# Substitutions in a nanobody directed at ThiS

The nanobody covered a largely hydrophobic patch of β-strand on the sulfur carrier protein ThiS from Bacillales, together with adjoining loops and the glycine-rich C-terminal tail. All structures and outcomes were computed, so statements about binding reflect predicted interface quality and lack experimental support.

Target sequence: MTLTINGVEKEIADTILTVEDLIHFFDWGHRVVIVEVNQTILTKDQHGSTTLRNGDQVEIVSFVGGG

Starting nanobody: QVQLVESGGGPVEAGGSLRLSCAASGRSVDDYHFAWFRQAPGKEREFLSVLIRGYEVYSIADSVKGRFTMSRDPAKITVYLQMNGLKPEDTAVYYCAAGQSTRISLLFSPEGYKDWGQGTQVTVSS

Backbone model:
């Protein structure tokens, strides 16, 4: 599937199903990340339950050093 | 909407510390992002830190990282900004803000916040 991630179109394997899968695919599972899918910020609890679809717009920000 | 009242500002010597408080009241205060901004004379409001709704940690601006920390009262009605190692360039009016933006880009910008306190003056002397 094709996703727009941080403003850049990327081809992502169809085995990536959820936002949580995408976070681990980029090796960001060790950091606090804030994810916006289609202009809506997800809570942390929503990462595992939010499925990705072709054409989704994703913004991911990793925070370092906050609390 | 949320009503915000800042306190804890004042004069302080360089190298000193201050703790700012922001008392929040209103409906559903747990549904808001809370942020600190500051505005020095002749400058635009500068983002300092944000507690994002649904997260237990805060984000902080690189310009103050290691010196400033943000926290929230366990009852979640007061947010704090702890400021250590203060410098003359930290002199500004400090604002607490609350918003419900759904966009990450708006979390770091005054446009993402609808409710503002009146501000508290911090003056750092050398």
């Amino acid at each position: 599937m094709t996703l727009t991630i941080n403003g850049v179109e990327k081809e992502i394997a169809d085995t990536i199903l959820t936002v949580e899968d995408l976070i681990h695919f980029f090796d960001w599972g060790h950091r606090v990340v804030i994810v916006e899918v289609n202009q809506t910020i997800l809570t942390k609890d929503q990462h595992g339950s939010t499925t990705l679809r072709n054409g989704d717009q994703v913004e991911i920000v990793s925070f370092v050093g906050g609390g | 909407q949320v009503q915000l009242v800042e306190s804890g500002g004042g004069p302080v010597e360089a190298g000193g510390s201050l703790r700012l408080s922001c008392a929040a009241s209103g409906r559903s205060v747990d549904d808001y992002h809370f942020a600190w901004f500051r505005q020095a004379p002749g400058k635009e409001r500068e983002f300092l830190s944000v507690l994002i709704r649904g997260y237990e940690v805060y984000s902080i601006a690189d310009s103050v990282k290691g010196r400033f920390t943000m926290s929230r009262d366990p009852a979640k009605i007061t947010v704090y900004l702890q400021m250590n190692g203060l410098k003359p360039e930290d002199t500004a009016v400090y604002y607490c803000a609350a918003g419900q933006s759904t966009r990450i880009s708006l979390l770091f910008s005054p446009e993402g916040y609808k409710d503002w306190g009146q501000g508290t003056q911090v003056t750092v002397s050398s």

Residues were numbered sequentially along each chain, without an antibody numbering scheme. In the starting model, the binder's CDR2 lay across target V32, I34, T43, K44, F63 and G66, while CDR3 met target I34, E36, Q39, I41, E59 and V61. Each step modified the running best, initially the starting nanobody.

## 1. F108Y

Binder F108, in CDR3, had no persistent contact with the target. In silico, F108Y left affinity about the same, and it was not kept. The tyrosine only grazed target I34. Elsewhere, binder V57 reached target G67 and binder I104 lost target E59.

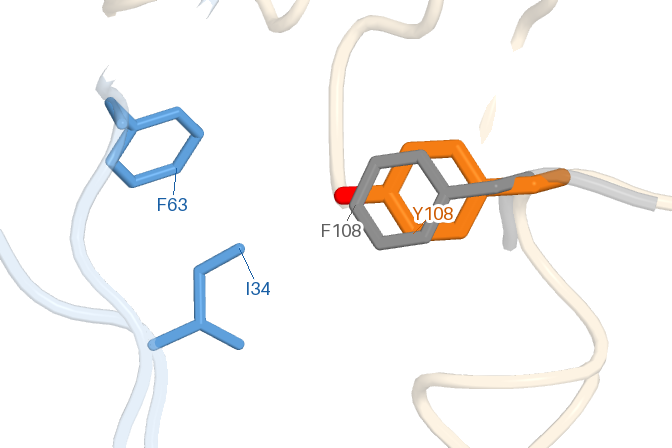
F108Y with target I34 and F63, showing the old side chain in gray, the new one in orange and target residues in blue. Each close-up shows one of several predicted models, with close polar atoms joined by dashes; only those that persist from model to model count as bonds in the text.

## 2. E56D+Y58W

In CDR2, E56 made no lasting contact and Y58 rested against target G66. The variant's predicted affinity seemed to match that of the running best, which stayed in place. D56 remained free and W58 lay against the same glycine, suggesting that either ring could serve there.

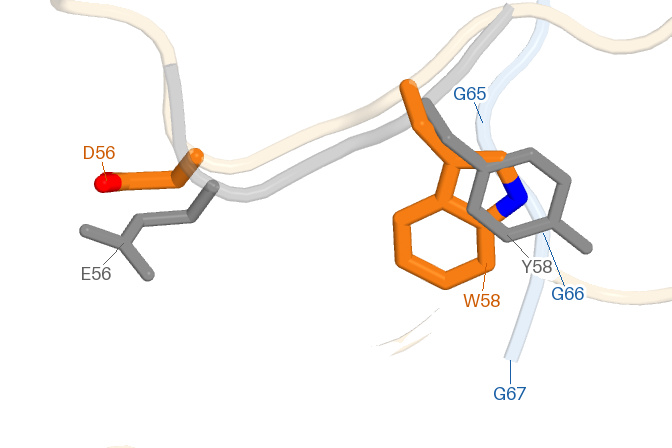
E56D+Y58W with target G65, G66 and G67.

## 3. E56D

The unengaged binder E56 was next shortened on its own. The predicted consequence was preserved binding, and E56D was not retained. Binder K65 gained contact with target V64, but the aspartate kept the negative charge and found no partner, which probably explained the tolerance.

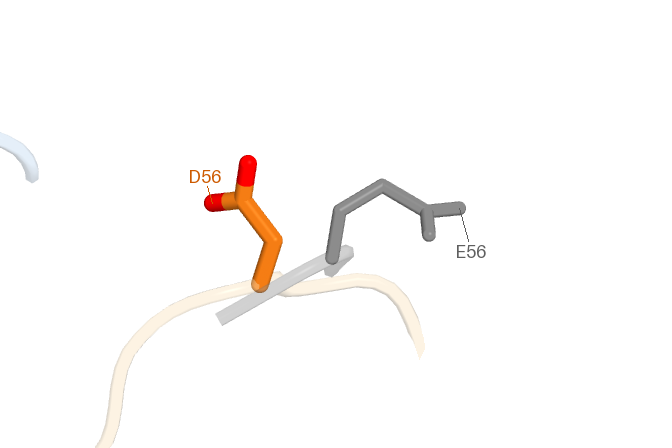
E56D, with no target residue near enough to draw.

## 4. V57N+Y58W

These CDR2 neighbours had touched target V32 and G66, respectively. Against the running best, V57N+Y58W was predicted to bind more strongly, and both substitutions were carried forward.

N57 kept target V32, added F63 and G67, and hydrogen-bonded to the G67 backbone. W58 spanned target G66 and G67, and binder I60 formed a backbone hydrogen bond with target V64. A glycine tail offers mostly backbone, to which an amide side chain can bond and valine's cannot. Since Y58W had appeared neutral in step 2, N57 was the likelier contributor, although it was never tested alone.

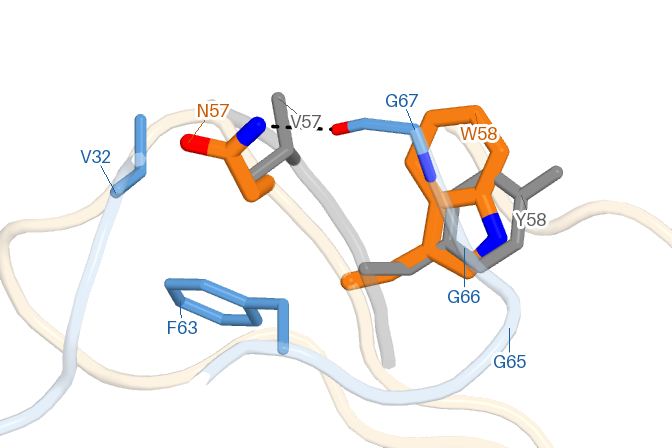
V57N+Y58W with target V32, F63 and G65 to G67.

## 5. N57A+W58Y

Binder N57 had engaged target V32, F63 and G67, and W58 had covered G66 and G67. In silico, N57A+W58Y lowered affinity, and the pair was discarded. A57 retained only target F63. Y58 made backbone hydrogen bonds with target V64 and G65, while binder I60 lost its bond to V64. The result fitted a role for the N57 amide without separating the two substitutions.

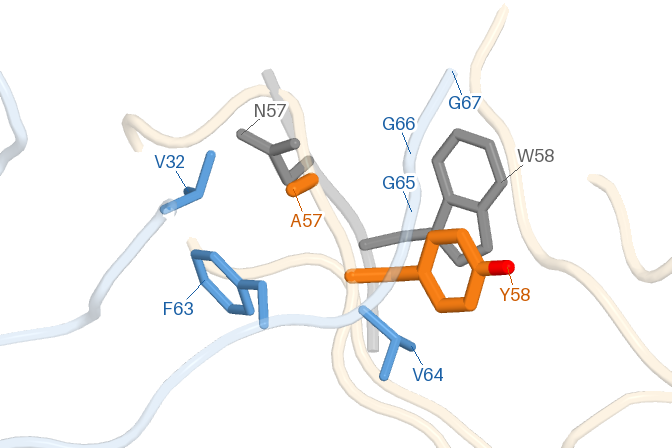
N57A+W58Y with target V32 and F63 to G67.

## 6. Y55V+T102D

Y55, in CDR2, had nestled among target V32, I34, T43, K44, H47 and F63, hydrogen-bonding to H47 and the backbones of V35 and L42. T102, in CDR3, had bonded to the backbones of target Q39 and I41.

The variant's computed affinity seemed far lower than that of the running best, and it was dropped. No reliable binding pose emerged. Valine lacks tyrosine's reach and hydroxyl, and aspartate cannot donate a side-chain hydrogen bond as threonine does, so either could have been responsible.

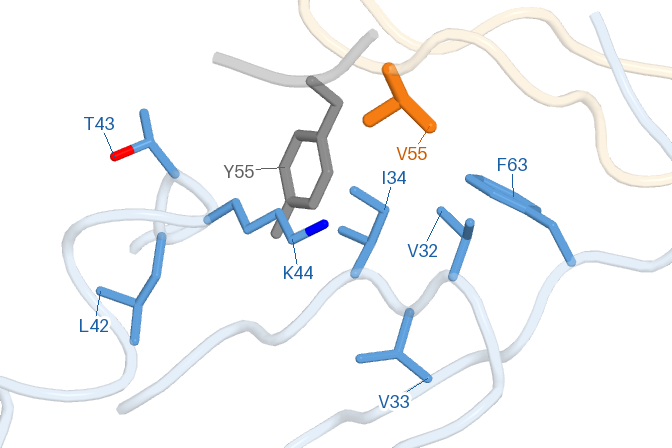
Y55V with target residues including V32, I34, L42, K44 and F63.

## 7. S101T+I104Y

In CDR3, S101 had brushed target I41, while I104 had sat among I34, E36, I41 and V61, its backbone bonded to E36. The predicted consequence was greatly weakened binding, and the pair was rejected.

T101 still brushed target I41. Y104 kept the backbone bond but stopped packing against E36 and I41, and binder R103 lost its salt bridge to target E36. The ring may have been too bulky for this site, although I104Y was not isolated.

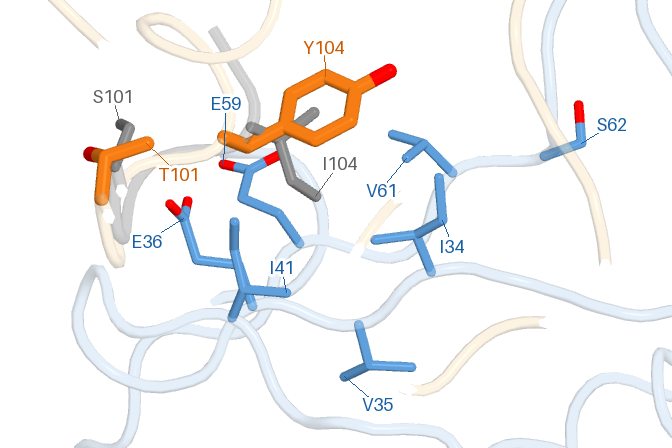
S101T+I104Y with target residues including I34, E36, I41 and V61.

## 8. Y55T

This step replaced only binder Y55, whose contacts ran from target V32 and I34 to H47 and F63. Against the running best, Y55T was predicted to bind far more weakly and was not adopted. The variant could not be placed on the target with confidence. A hydroxyl on a short side chain apparently could not stand in for one at the end of an aromatic ring.

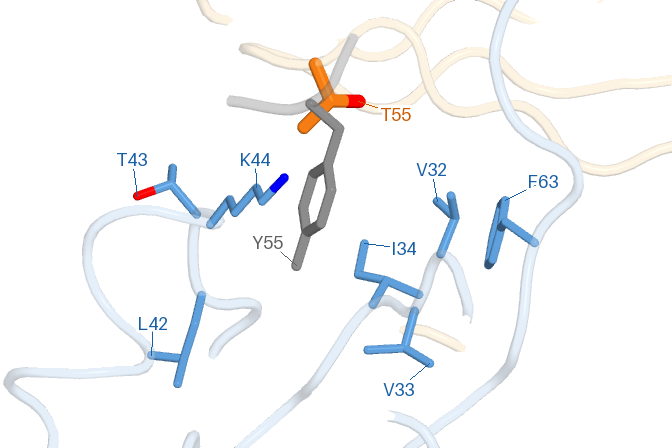
Y55T with target V32 to I34, L42 to K44 and F63.

## 9. Y55W+I104L

Binder Y55 and I104 had both touched target I34, the former extending to H47 and the latter to I41 and V61. In silico, Y55W+I104L sharply lowered affinity, and neither was kept. The model gave no dependable pose. Both substitutions preserved the broad class of side chain, which suggested that exact shape or hydrogen bonding mattered at one position or both.

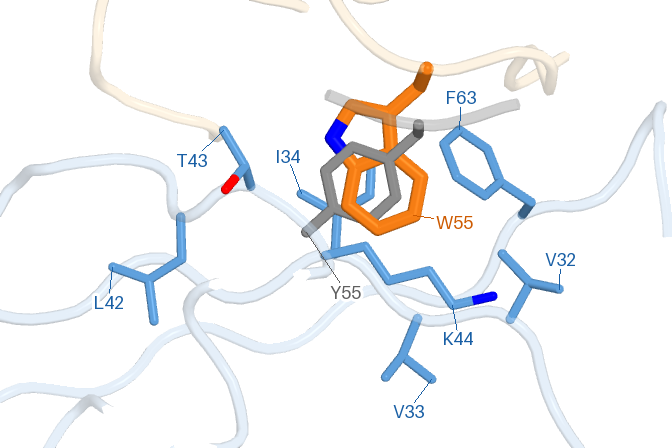
Y55W with target residues including V32, I34, T43, K44 and F63.

## 10. S59N+R103Y

S59, in CDR2, had lightly touched target F63 and V64. R103, in CDR3, had formed a salt bridge with target E36 and leaned on Q39. The variant's predicted affinity seemed far below that of the running best, and it was set aside. Its placement was uncertain. Losing the charge pair was a plausible cause, but an effect of N59 could not be excluded.

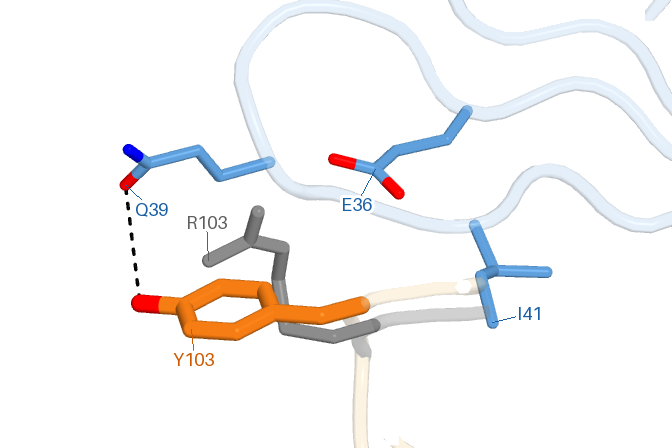
R103Y with target E36, Q39 and I41.

## 11. T102N+R103I

Binder T102 had held the backbones of target Q39 and I41, beside the pairing of R103 with target E36. The computed consequence was much weaker binding, so the running best stood. No trustworthy pose was obtained. As in step 10, the positive charge facing E36 was removed, but again a second substitution prevented a firm attribution.

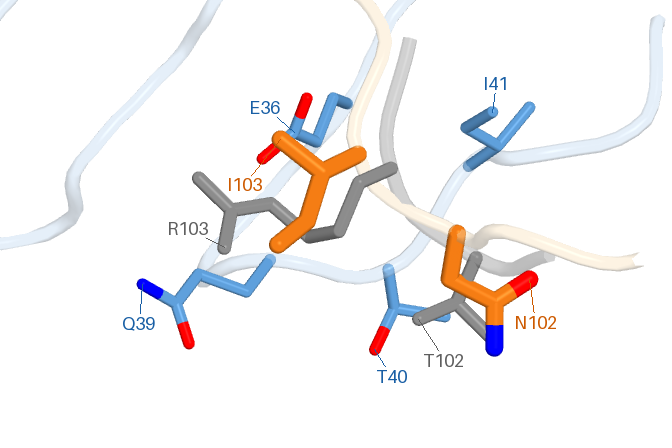
T102N+R103I with target E36, Q39, T40 and I41.

## 12. E56D

Binder E56, still without a stable partner, was shortened again, now beside N57 and W58. Against the running best, E56D was predicted to be about equivalent and was not carried forward. D56 likewise stayed clear of the target, consistent with a position outside the working interface.

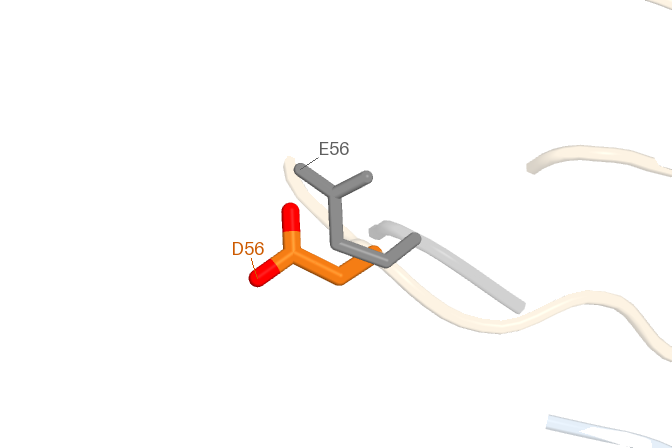
E56D, with no target residue within drawing distance.

## 13. S101T+F108Y

In CDR3, S101 had only skimmed target I41, and F108 had made no sustained contact. In silico, S101T+F108Y raised affinity, and the variant became the running best.

T101 and Y108 made only glancing contacts with target I41 and I34, respectively, while binder S59 gained a hydrogen bond to the target V64 backbone. These contacts did not clearly explain the gain. F108Y had been neutral in an earlier background, and S101T was never tested alone.

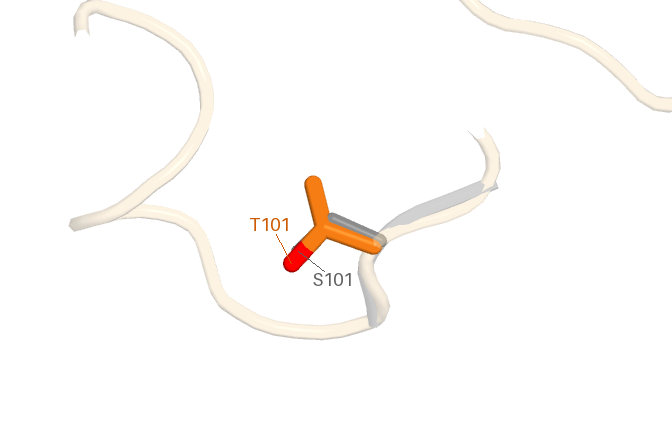
S101T, with no target residue close enough to appear.

## 14. G54F+E56L

In CDR2, G54 had shared a backbone hydrogen bond with target K44, and E56 now grazed G67. The variant's modelled affinity seemed far lower than that of the running best, and it was discarded. It had no well-defined pose. The loop may have needed glycine's small size or backbone freedom, although leucine was also a more drastic change at position 56 than aspartate had been.

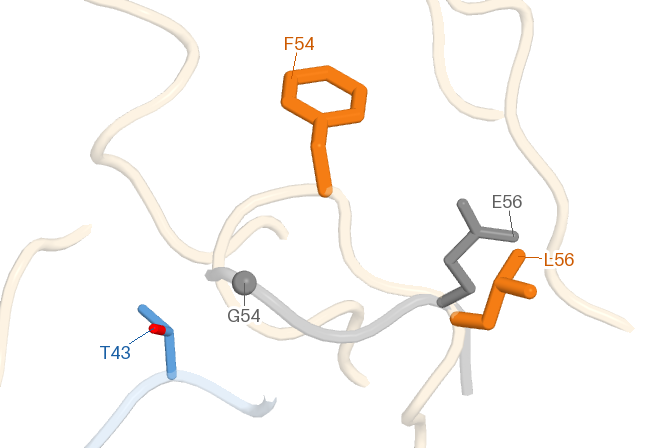
G54F+E56L laid onto the earlier design's pose, with target T43.

## 15. I52P

I52, in CDR2, had rested against target I34 and F63. The predicted consequence of I52P was strengthened binding, and it was kept. P52 retained only F63, while neighbouring binder R53 gained contact with target T43. Proline restricts the backbone and may have favored a loop shape suited to this surface, an inference that the contacts alone could not establish.

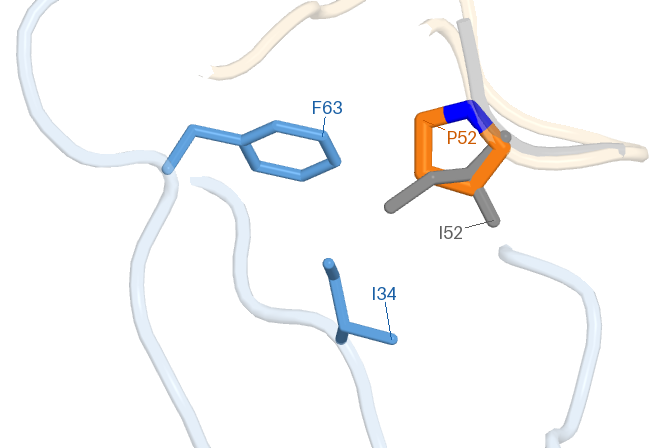
I52P with target I34 and F63.

## 16. E56D+S105W

Neither E56 in CDR2 nor S105 in CDR3 had consistently touched the target. Against the running best, E56D+S105W was predicted to bind about equally and was not retained. D56 just reached target G67 and W105 found no lasting partner, so the added hydrophobic bulk apparently went unused.

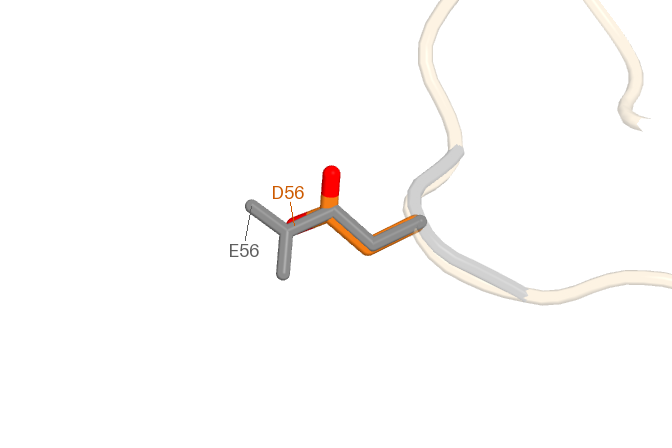
E56D, with no target residue close enough to show.

## The final design and what ThiS wants from a binder

The best design came from step 15 and carried I52P+V57N+Y58W+S101T+F108Y. It was predicted to bind far better than the starting nanobody, with moderate confidence in the modelled interface.

Final nanobody: QVQLVESGGGPVEAGGSLRLSCAASGRSVDDYHFAWFRQAPGKEREFLSVLPRGYENWSIADSVKGRFTMSRDPAKITVYLQMNGLKPEDTAVYYCAAGQTTRISLLYSPEGYKDWGQGTQVTVSS

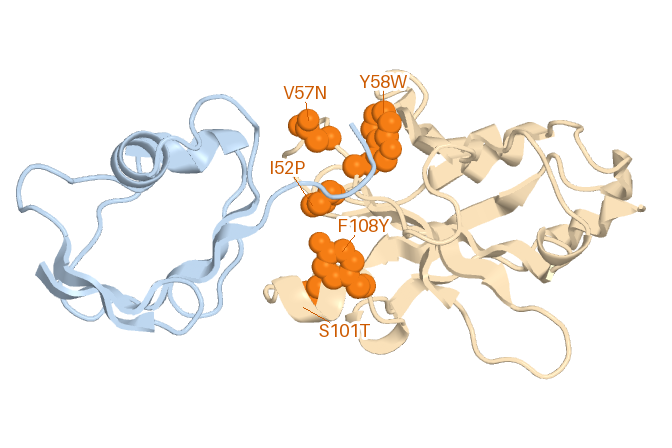
The final complex, with the target in pale blue, the binder in pale orange and side chains that differ from the start as orange spheres.

The predictions favored two anchors around target I34. One was binder Y55, whose ring filled a broad site and whose hydrogen bonds reached target H47 and the L42 backbone. The other was the CDR3 segment of T102, R103 and I104, offering a small hydrogen-bond donor to target Q39, a positive charge to E36 and a branched aliphatic group to I34, I41 and V61. Evidence for these CDR3 preferences came only from paired substitutions.

Along the target's tail, the predictions favored backbone hydrogen bonding by binder residues 57 to 60, with an amide at 57 and an aromatic ring at 58. They also favored proline at 52 against target F63 and, as a pair, binder T101 and Y108. Aspartate at 56 and tryptophan at 105 brought no evident benefit.

The changes to avoid, on these predictions, were shrinking Y55 and the combinations that enlarged it, reshaped I104, removed the R103 charge or the N57 amide, replaced T102, or put bulk at G54.